# Side-chain swaps in a nanobody against a bacterial DUF427 protein

The target is a bacterial DUF427 domain-containing protein: MPRAIWNGRVIAESDDTVVVEGNHYFPRDAVRSEYLRASEKHTICVWKGRASYFSLQAEDERAEDAAWFYPKPFRPAARIGGRVAFGSGITIGE

The binder starts as this 114-residue nanobody: QVQLVESGGGLVQVGGSLRLSCVVSGSTFDDGSIGWYRQAPGKRREMVADIFSDGWPLYAGSVKGRFTISRDNAKKTSYLQMNNVKPEDTGVYYCRLVGGKSYWGQGTQVTVSS

The two are predicted to dock like this:
Amino acid sequence: MPRAIWNGRVIAESDDTVVVEGNHYFPRDAVRSEYLRASEKHTICVWKGRASYFSLQAEDERAEDAAWFYPKPFRPAARIGGRVAFGSGITIGE
Amino acid sequence: QVQLVESGGGLVQVGGSLRLSCVVSGSTFDDGSIGWYRQAPGKRREMVADIFSDGWPLYAGSVKGRFTISRDNAKKTSYLQMNNVKPEDTGVYYCRLVGGKSYWGQGTQVTVSS
Repeated sequence: MPRAIWNGRVIAESDDTVVVEGNHYFPRDAVRSEYLRASEKHTICVWKGRASYFSLQAEDERAEDAAWFYPKPFRPAARIGGRVAFGSGITIGE
Repeated sequence: QVQLVESGGGLVQVGGSLRLSCVVSGSTFDDGSIGWYRQAPGKRREMVADIFSDGWPLYAGSVKGRFTISRDNAKKTSYLQMNNVKPEDTGVYYCRLVGGKSYWGQGTQVTVSS
């Protein structure tokens, strides 16, 4: 079962991830949302659409712009719509 | 010129309920996340709740199960329903709209009395 681990914390865990370009996209109900903070950062991918970013926050620890999701993906990326992926600094374990 | 106006603050007794509103003007509203932050005296501003354009809500652990955030895109308004309030919920509540940058309201005071 894939787990996203940040500083020893399991922040997401699910058997229902979608892997795209080496990133595990977790269902939003599998994400510990208390760690997520909305970021001003957005990026545009020509085939996935516009990503919205999160920073991670726990106690005194913060990882800037360490997660993202596509709330309104382009059709080729529909299967990752609304799912959350995590960047470098977050370990995907099993 | 984006403007955010909070309303609905005031005095509420412990265990009571209060509903905050944030009306947005000068923005499409539909593209951004809209959220609520609070600052107690002597403390840093902290996230309370946020809701994304697709309707996904996020909550701080301290309010989950007690507060509910919603948005009405037709009225360009976000609501924060505060139930079972506690003394630690006292503070100034700010509305935040996030698109390509953040816009902030001027805040509304919530005071929880015993």

Residues are numbered sequentially along each chain, not by an antibody scheme. All structures here are computed, so every effect on binding is a prediction, not a measurement.

The target site offers nonpolar side chains on its strands, including Leu36, Ala38, Phe54, Phe69 and Val84, along with charged ones such as Arg28, Glu40, Arg50 and Lys72. The binder's CDR2 covers the nonpolar patch, while CDR3 meets the target from Ala38 to His42. Each variant is built on the best design so far, the current lead, and compared with it.

## 1. Positions 96, 99 and 100

Is it bad news for binding to put asparagine in place of Arg96 and serines in place of Gly99 and Gly100? Yes, the prediction is very bad news.

In the starting binder, Arg96 hydrogen-bonds to the backbone of target Ala38, and the backbone of Gly99 to target His42. The variant finds no reliable placement. Asparagine may lack the reach, or the serines may reshape CDR3, but the swaps cannot be judged separately.

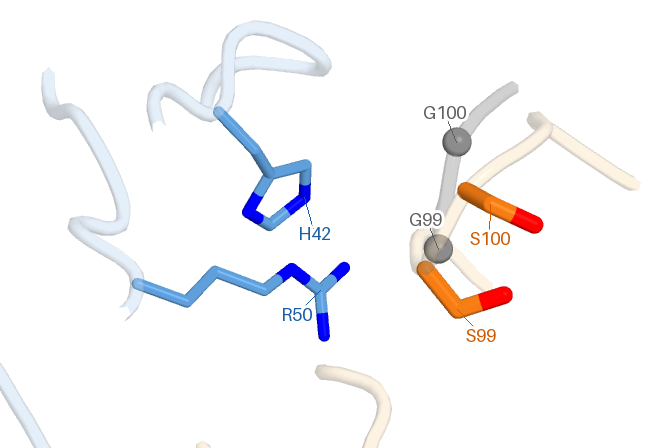
Serines in place of Gly99 and Gly100 by target His42 and Arg50, with old side chains gray, new ones orange and target residues blue. In every panel, a dashed line is a polar contact in that particular model; the discussion ignores those that don't recur across predictions.

## 2. Positions 30, 59 and 96

Do asparagine in place of Asp30, tryptophan in place of Tyr59 and methionine in place of Arg96 give the target a stronger partner? No, a much weaker one is predicted.

The binder's Asp30 and Tyr59 only graze the target, while methionine gives up arginine's charge and hydrogen-bond donors. That loss is a suspect, though the variant's docking is too uncertain to confirm it.

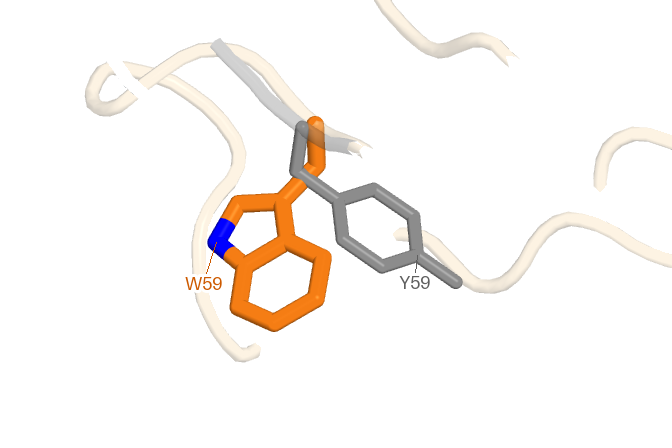
Tryptophan in place of Tyr59, overlaid on the earlier pose, with no target residue near enough to draw.

## 3. Positions 50, 59 and 100

Are glycine in place of Asp50, phenylalanine in place of Tyr59 and threonine in place of Gly100 expected to increase affinity? No, a large decrease is expected.

All three original residues only brush the target, yet no dependable complex emerges. Contacts do not explain this; the binder's own shape may suffer.

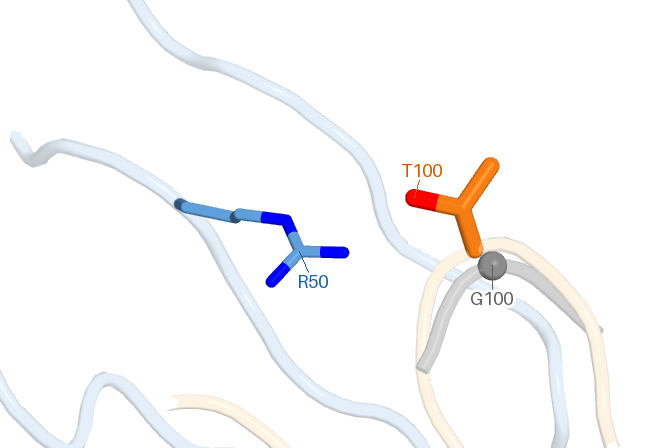
Threonine in place of Gly100, overlaid on the earlier pose near target Arg50.

## 4. Positions 58 and 96

What verdict describes the predicted effect of glutamines in place of Leu58 and Arg96? Decline, and a steep one.

The binder's Leu58 rests against target Leu36 and Phe54, where a polar amide would probably be uncomfortable. Arg96 is lost too, and without a credible pose the blame stays shared.

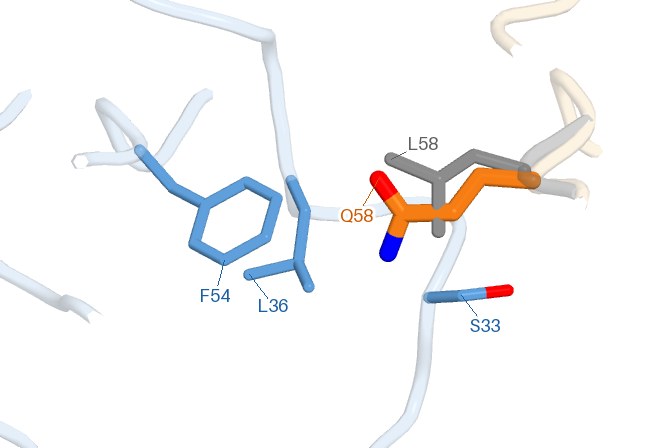
Glutamine in place of Leu58, overlaid on the earlier pose by target Ser33, Leu36 and Phe54.

## 5. Position 98

With histidine in place of Val98, would you call the binder stronger or weaker? Far weaker, by prediction.

Valine lies against target Glu40, and this swap alone leaves the binder without a convincing placement. The spot seems to prefer an aliphatic side chain to a broad, polar ring.

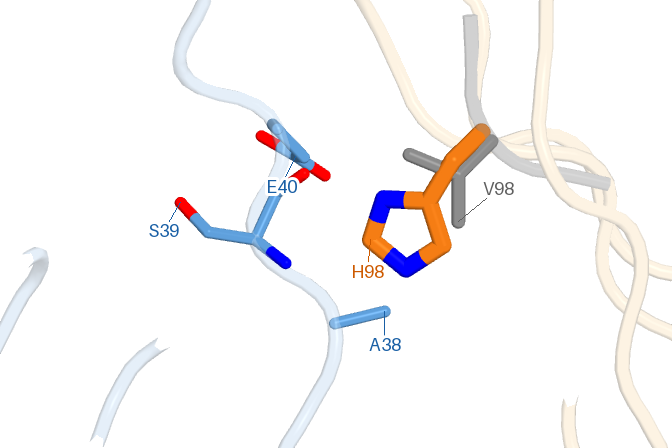
Histidine in place of Val98 beside target Ala38, Ser39 and Glu40.

## 6. Position 96

Is phenylalanine in place of Arg96 bad news for binding? Yes, the modelled binding is weaker.

The ring cannot replace arginine's hydrogen bond to target Ala38 and makes no lasting contact. The binder's Val98 now reaches target Ala38 and Ser39, but Gly99 loses its bond to target His42, suggesting that the loop shifts.

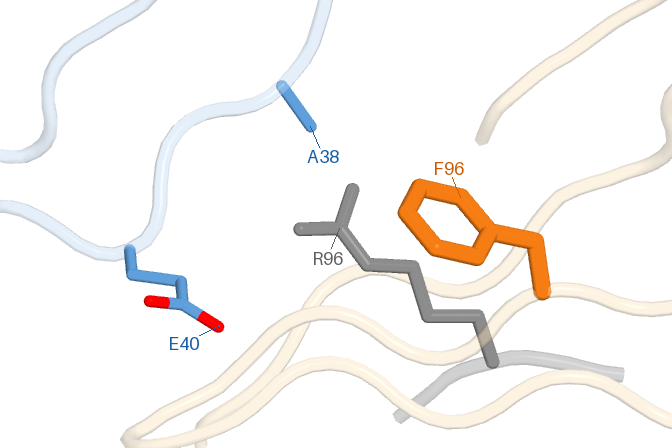
Phenylalanine in place of Arg96, with target Ala38 and Glu40.

## 7. Positions 52, 53 and 96

Does the target get a stronger partner with alanine in place of Phe52 and leucines in place of Ser53 and Arg96? No, the predicted partner is much weaker.

The binder's Phe52 covers target Ala38, Phe54 and Phe69, and alanine may be too small for that job. But Ser53, lightly touching target Lys72, and Arg96 change as well, and no trustworthy structure tells us which matters.

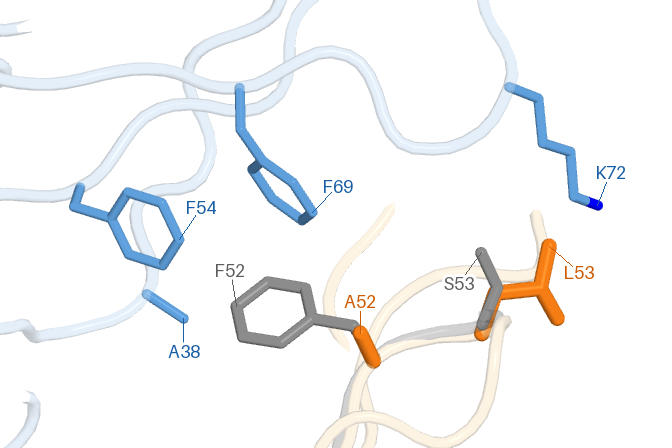
Alanine in place of Phe52 and leucine in place of Ser53, overlaid on the earlier pose by target Ala38, Phe54, Phe69 and Lys72.

## 8. Positions 59, 98 and 99

Are glutamine in place of Tyr59, isoleucine in place of Val98 and asparagine in place of Gly99 expected to raise affinity? Yes, an increase is expected, and all three are carried forward.

Isoleucine, one carbon larger, extends valine's contact with target Glu40 to Ala38 and Ser39. Asn99 gives up the bond to target His42 and grazes Arg50, while Gln59 stays peripheral. Elsewhere, the backbone of binder Asp30 bonds to target Lys72, though Leu58 leaves target Leu36 and Arg96 loses its hydrogen bond. Broader packing is a plausible cause, but no swap is isolated.

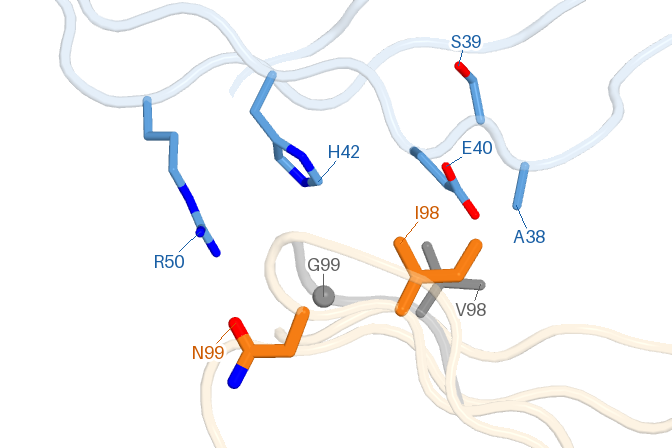
Isoleucine in place of Val98 and asparagine in place of Gly99, with target Ala38, Ser39, Glu40, His42 and Arg50.

## 9. Position 52

What is predicted for threonine in place of Phe52? Improvement, so this becomes the current lead.

Threonine lets go of target Ala38 but still meets Phe54 and Phe69. The binder's Trp56 trades target Phe69 for Val31, Leu58 regains target Leu36, and Asp30 loses its bond to target Lys72. A compact residue here may let its neighbours settle more closely.

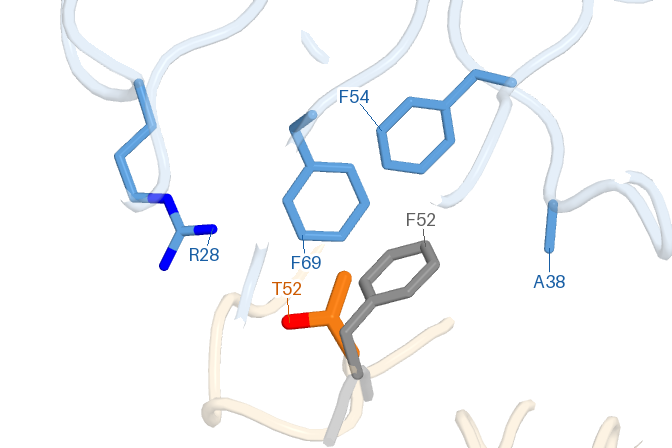
Threonine in place of Phe52 among target Arg28, Ala38, Phe54 and Phe69.

## 10. Position 98

Would aspartate in place of Ile98 make a stronger or weaker binder? Much weaker, as modelled.

Isoleucine's packing on target Ala38 and Glu40 gives way to glancing contacts, and a carboxylate beside Glu40 probably repels it. The binder also loses the backbone bond from Ser102 to that glutamate and the contact of Leu58 with target Leu36. Like histidine, aspartate argues for keeping this position nonpolar.

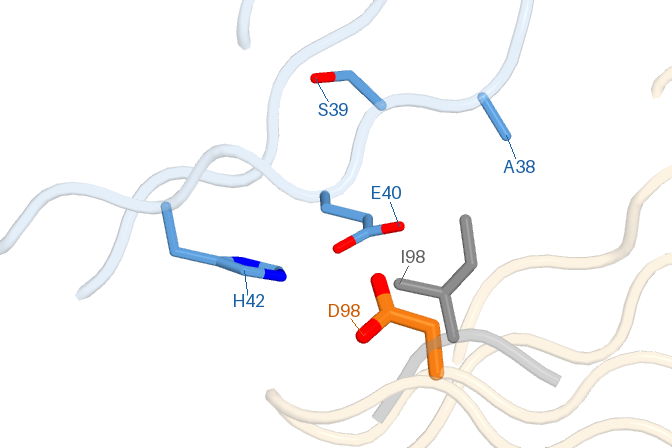
Aspartate in place of Ile98 near target Ala38, Ser39, Glu40 and His42.

## 11. Positions 31 and 102

Are asparagine in place of Asp31 and threonine in place of Ser102 bad news? Yes, predicted binding falls.

In the current lead, Asp31 forms a salt bridge with target Lys72, whereas neutral asparagine holds no steady contact. Threonine keeps serine's hydrogen bonds to target Glu40, so the missing charge is the likelier cause.

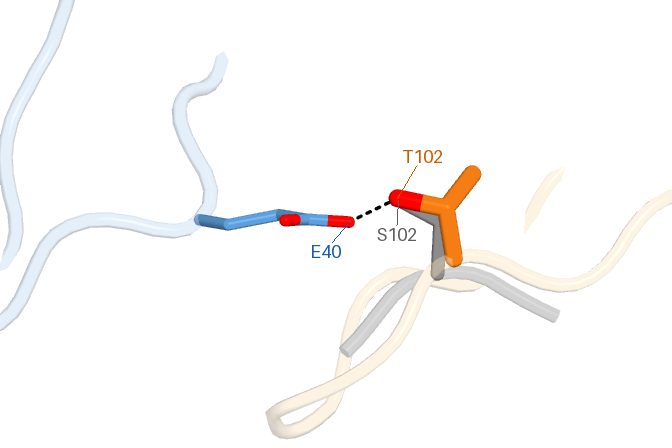
Threonine in place of Ser102 beside target Glu40.

## 12. Positions 31 and 96

Do tyrosine in place of Asp31 and histidine in place of Arg96 offer the target a stronger partner? No, a weaker one is computed.

The salt bridge to target Lys72 goes again, and tyrosine only skims target Arg50. Histidine loses even the light touch of Arg96 on target Ala38 and Glu40. This fits a preference for an acid at binder position 31, without proving it.

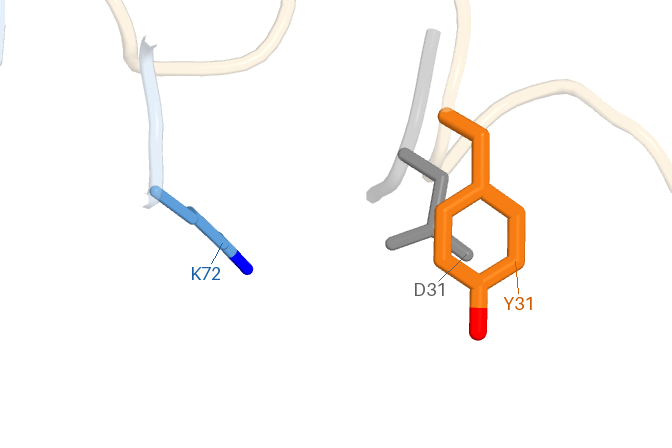
Tyrosine in place of Asp31, with target Lys72.

## 13. Positions 52 and 59

Should we expect higher affinity from leucine in place of Thr52 and tyrosine in place of Gln59? No, expect a large drop.

Leucine still meets target Phe54 and Phe69, and tyrosine stays at the rim by target Glu34. The binder's Trp56 loses target Val31, perhaps because bulk returns at position 52. These modest changes hardly explain so large a fall.

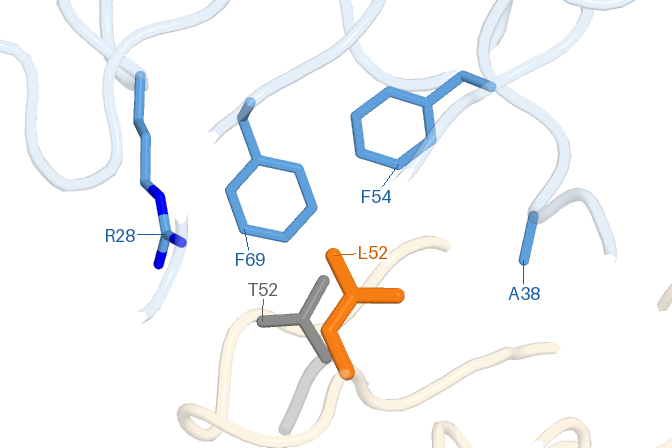
Leucine in place of Thr52 among target Arg28, Ala38, Phe54 and Phe69.

## 14. Positions 33, 54 and 56

Which word sums up the prediction for phenylalanine in place of Ser33, leucine in place of Asp54 and lysine in place of Trp56? Decline, on a large scale.

The binder's Trp56 spans target Arg28, Val31, Leu36, Phe54 and Val84, and its Asp54 pairs with that arginine. The swaps remove the ring and the acid, bring a positive charge toward Arg28, and add bulk near target Ala38. Any of these could explain why no settled complex appears.

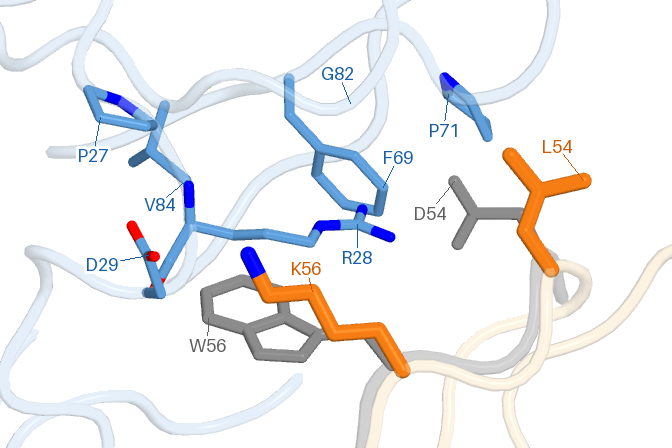
Lysine in place of Trp56 and leucine in place of Asp54, overlaid on the earlier pose near target Arg28, Phe69, Pro71 and Val84.

## 15. Positions 50, 58 and 59

Is the binder stronger or weaker with glutamate in place of Asp50, proline in place of Leu58 and threonine in place of Gln59? Far weaker, the prediction says.

The binder's Leu58 lies on target Ser33, Leu36 and Phe54, while the other two positions make only faint contact. Proline could both shrink that packing and distort the backbone, but the pose is too doubtful to tell.

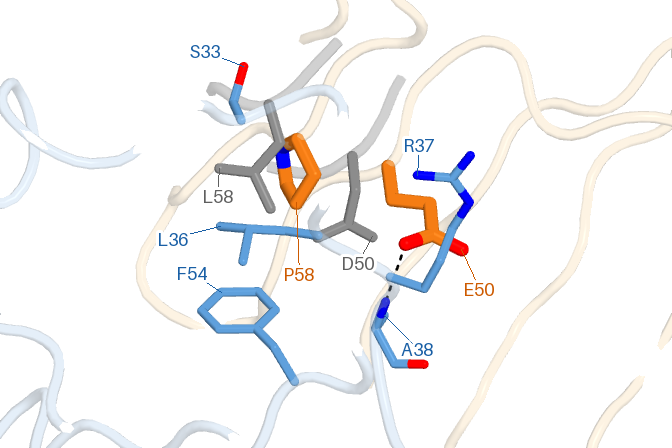
Proline in place of Leu58 and glutamate in place of Asp50, by target Ser33, Leu36, Arg37, Ala38 and Phe54.

## 16. Positions 32 and 100

Are alanines in place of Gly32 and Gly100 bad news for binding? No, the prediction is good news, and both join the current lead.

Neither glycine holds a steady contact; Ala32 has none either, and Ala100 just brushes target Glu40 and His42. The gains lie elsewhere: binder Asp50 now packs against target Ala38 and hydrogen-bonds to its backbone, and Asn99 bonds to target Arg50. Alanine limits backbone freedom, so one or both swaps may steady the loops.

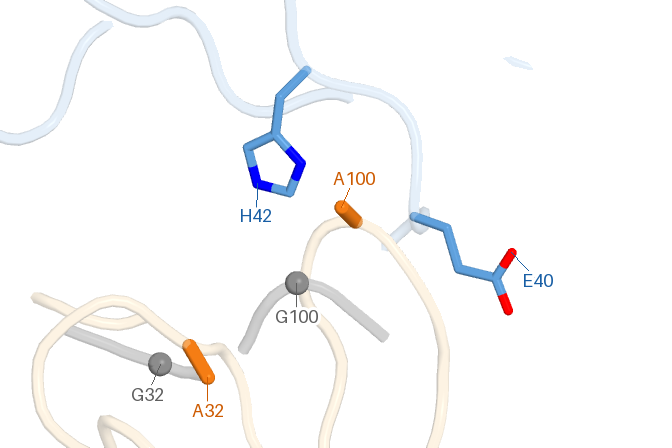
Alanines in place of Gly100 and Gly32, with target Glu40 and His42.

## 17. Positions 54, 58 and 99

Do asparagine in place of Asp54, phenylalanine in place of Leu58 and arginine in place of Asn99 make a stronger partner? No, a much weaker one is predicted.

No reliable arrangement emerges, and each swap is suspect. Asparagine removes the charge facing target Arg28, phenylalanine may crowd target Leu36 and Phe54, and arginine could repel target Arg50.

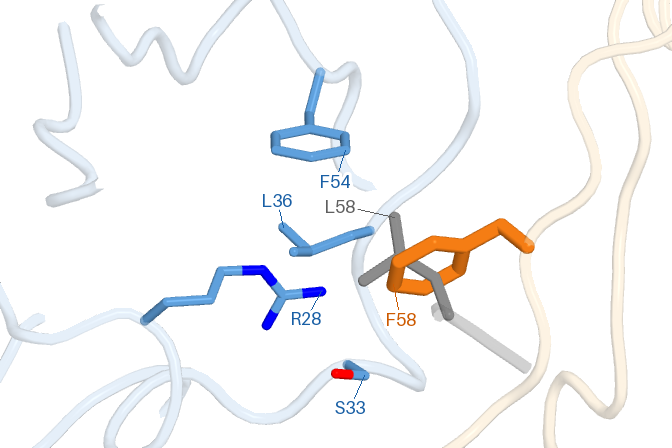
Phenylalanine in place of Leu58 near target Arg28, Ser33, Leu36 and Phe54.

## 18. Position 54

Is tyrosine in place of Asp54 expected to increase affinity? No, a large decrease is expected.

Tyrosine keeps the contact with target Pro71 but loses the salt bridge to Arg28. The binder's Asp50 also releases target Ala38, and Thr52 leaves target Phe69. This lone swap suggests that the small acid helps seat all of CDR2.

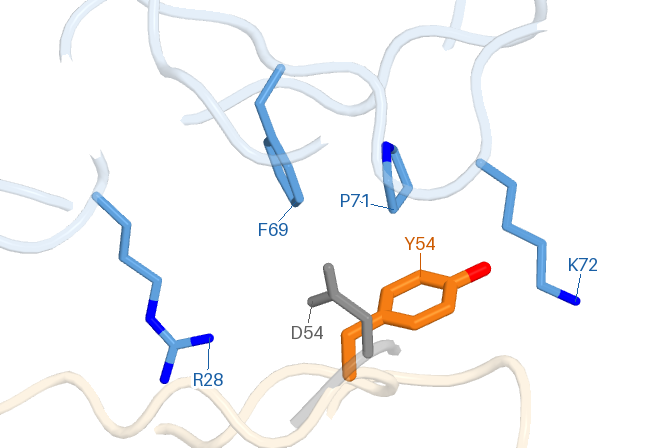
Tyrosine in place of Asp54, with target Arg28, Phe69, Pro71 and Lys72.

## 19. Positions 52, 54 and 96

What verdict fits the prediction for isoleucine in place of Thr52, tyrosine in place of Asp54 and asparagine in place of Arg96? Decline, and a severe one.

In the current lead, Asp54 and Arg96 form salt bridges with target Arg28 and Glu40. Both charges go, and no believable pose remains. The tyrosine is damaging alone, so we learn little about isoleucine.

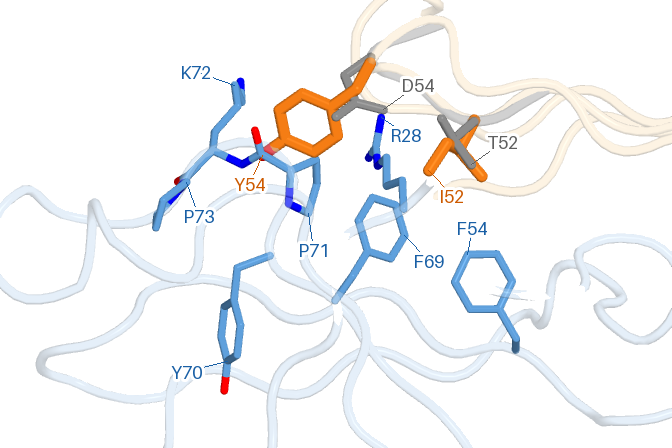
Tyrosine in place of Asp54 and isoleucine in place of Thr52, overlaid on the earlier pose near target Arg28, Phe54, Phe69 and Pro71.

## What this target wants

The best design overall is variant 16, which carries Ala32, Thr52, Gln59, Ile98, Asn99 and Ala100: QVQLVESGGGLVQVGGSLRLSCVVSGSTFDDASIGWYRQAPGKRREMVADITSDGWPLQAGSVKGRFTISRDNAKKTSYLQMNNVKPEDTGVYYCRLINAKSYWGQGTQVTVSS

Its interface is modelled with confidence, and its predicted binding is far better than the starting nanobody's.

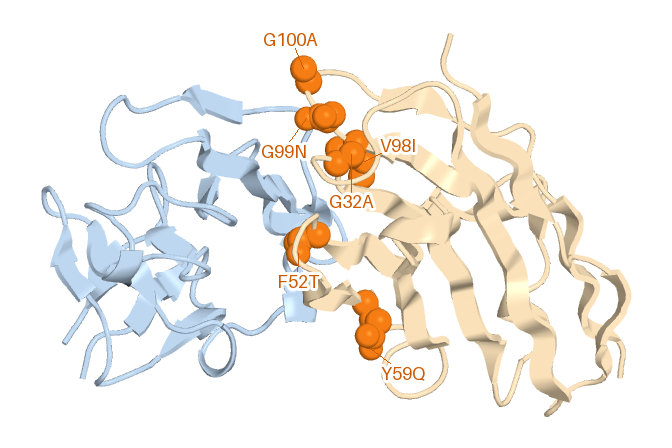
The final complex, with the target pale blue, the binder pale orange and side chains that differ from the start as orange spheres.

The predictions favor a nonpolar core, with binder Trp56 and Leu58 over target Leu36 and Phe54, compact Thr52 against target Phe54 and Phe69, and aliphatic Ile98 along target Ala38 to Glu40. Binder Met47 adds packing on target Arg37.

Around that core, they favor complementary charges: binder Asp54 with target Arg28, Asp31 with target Lys72, Arg96 with target Glu40, and Lys64 with target Glu34. Binder Asp50, Asn99 and Ser102 supply hydrogen bonds to target Ala38, Arg50 and Glu40, respectively, and the paired alanines may steady the loops.

The clearest things to avoid in the binder, each predicted from a lone swap, are histidine or aspartate at 98, tyrosine at 54 and phenylalanine at 96. Replacing Asp31, Trp56 or Leu58 also looks risky, though that evidence comes only from combined swaps.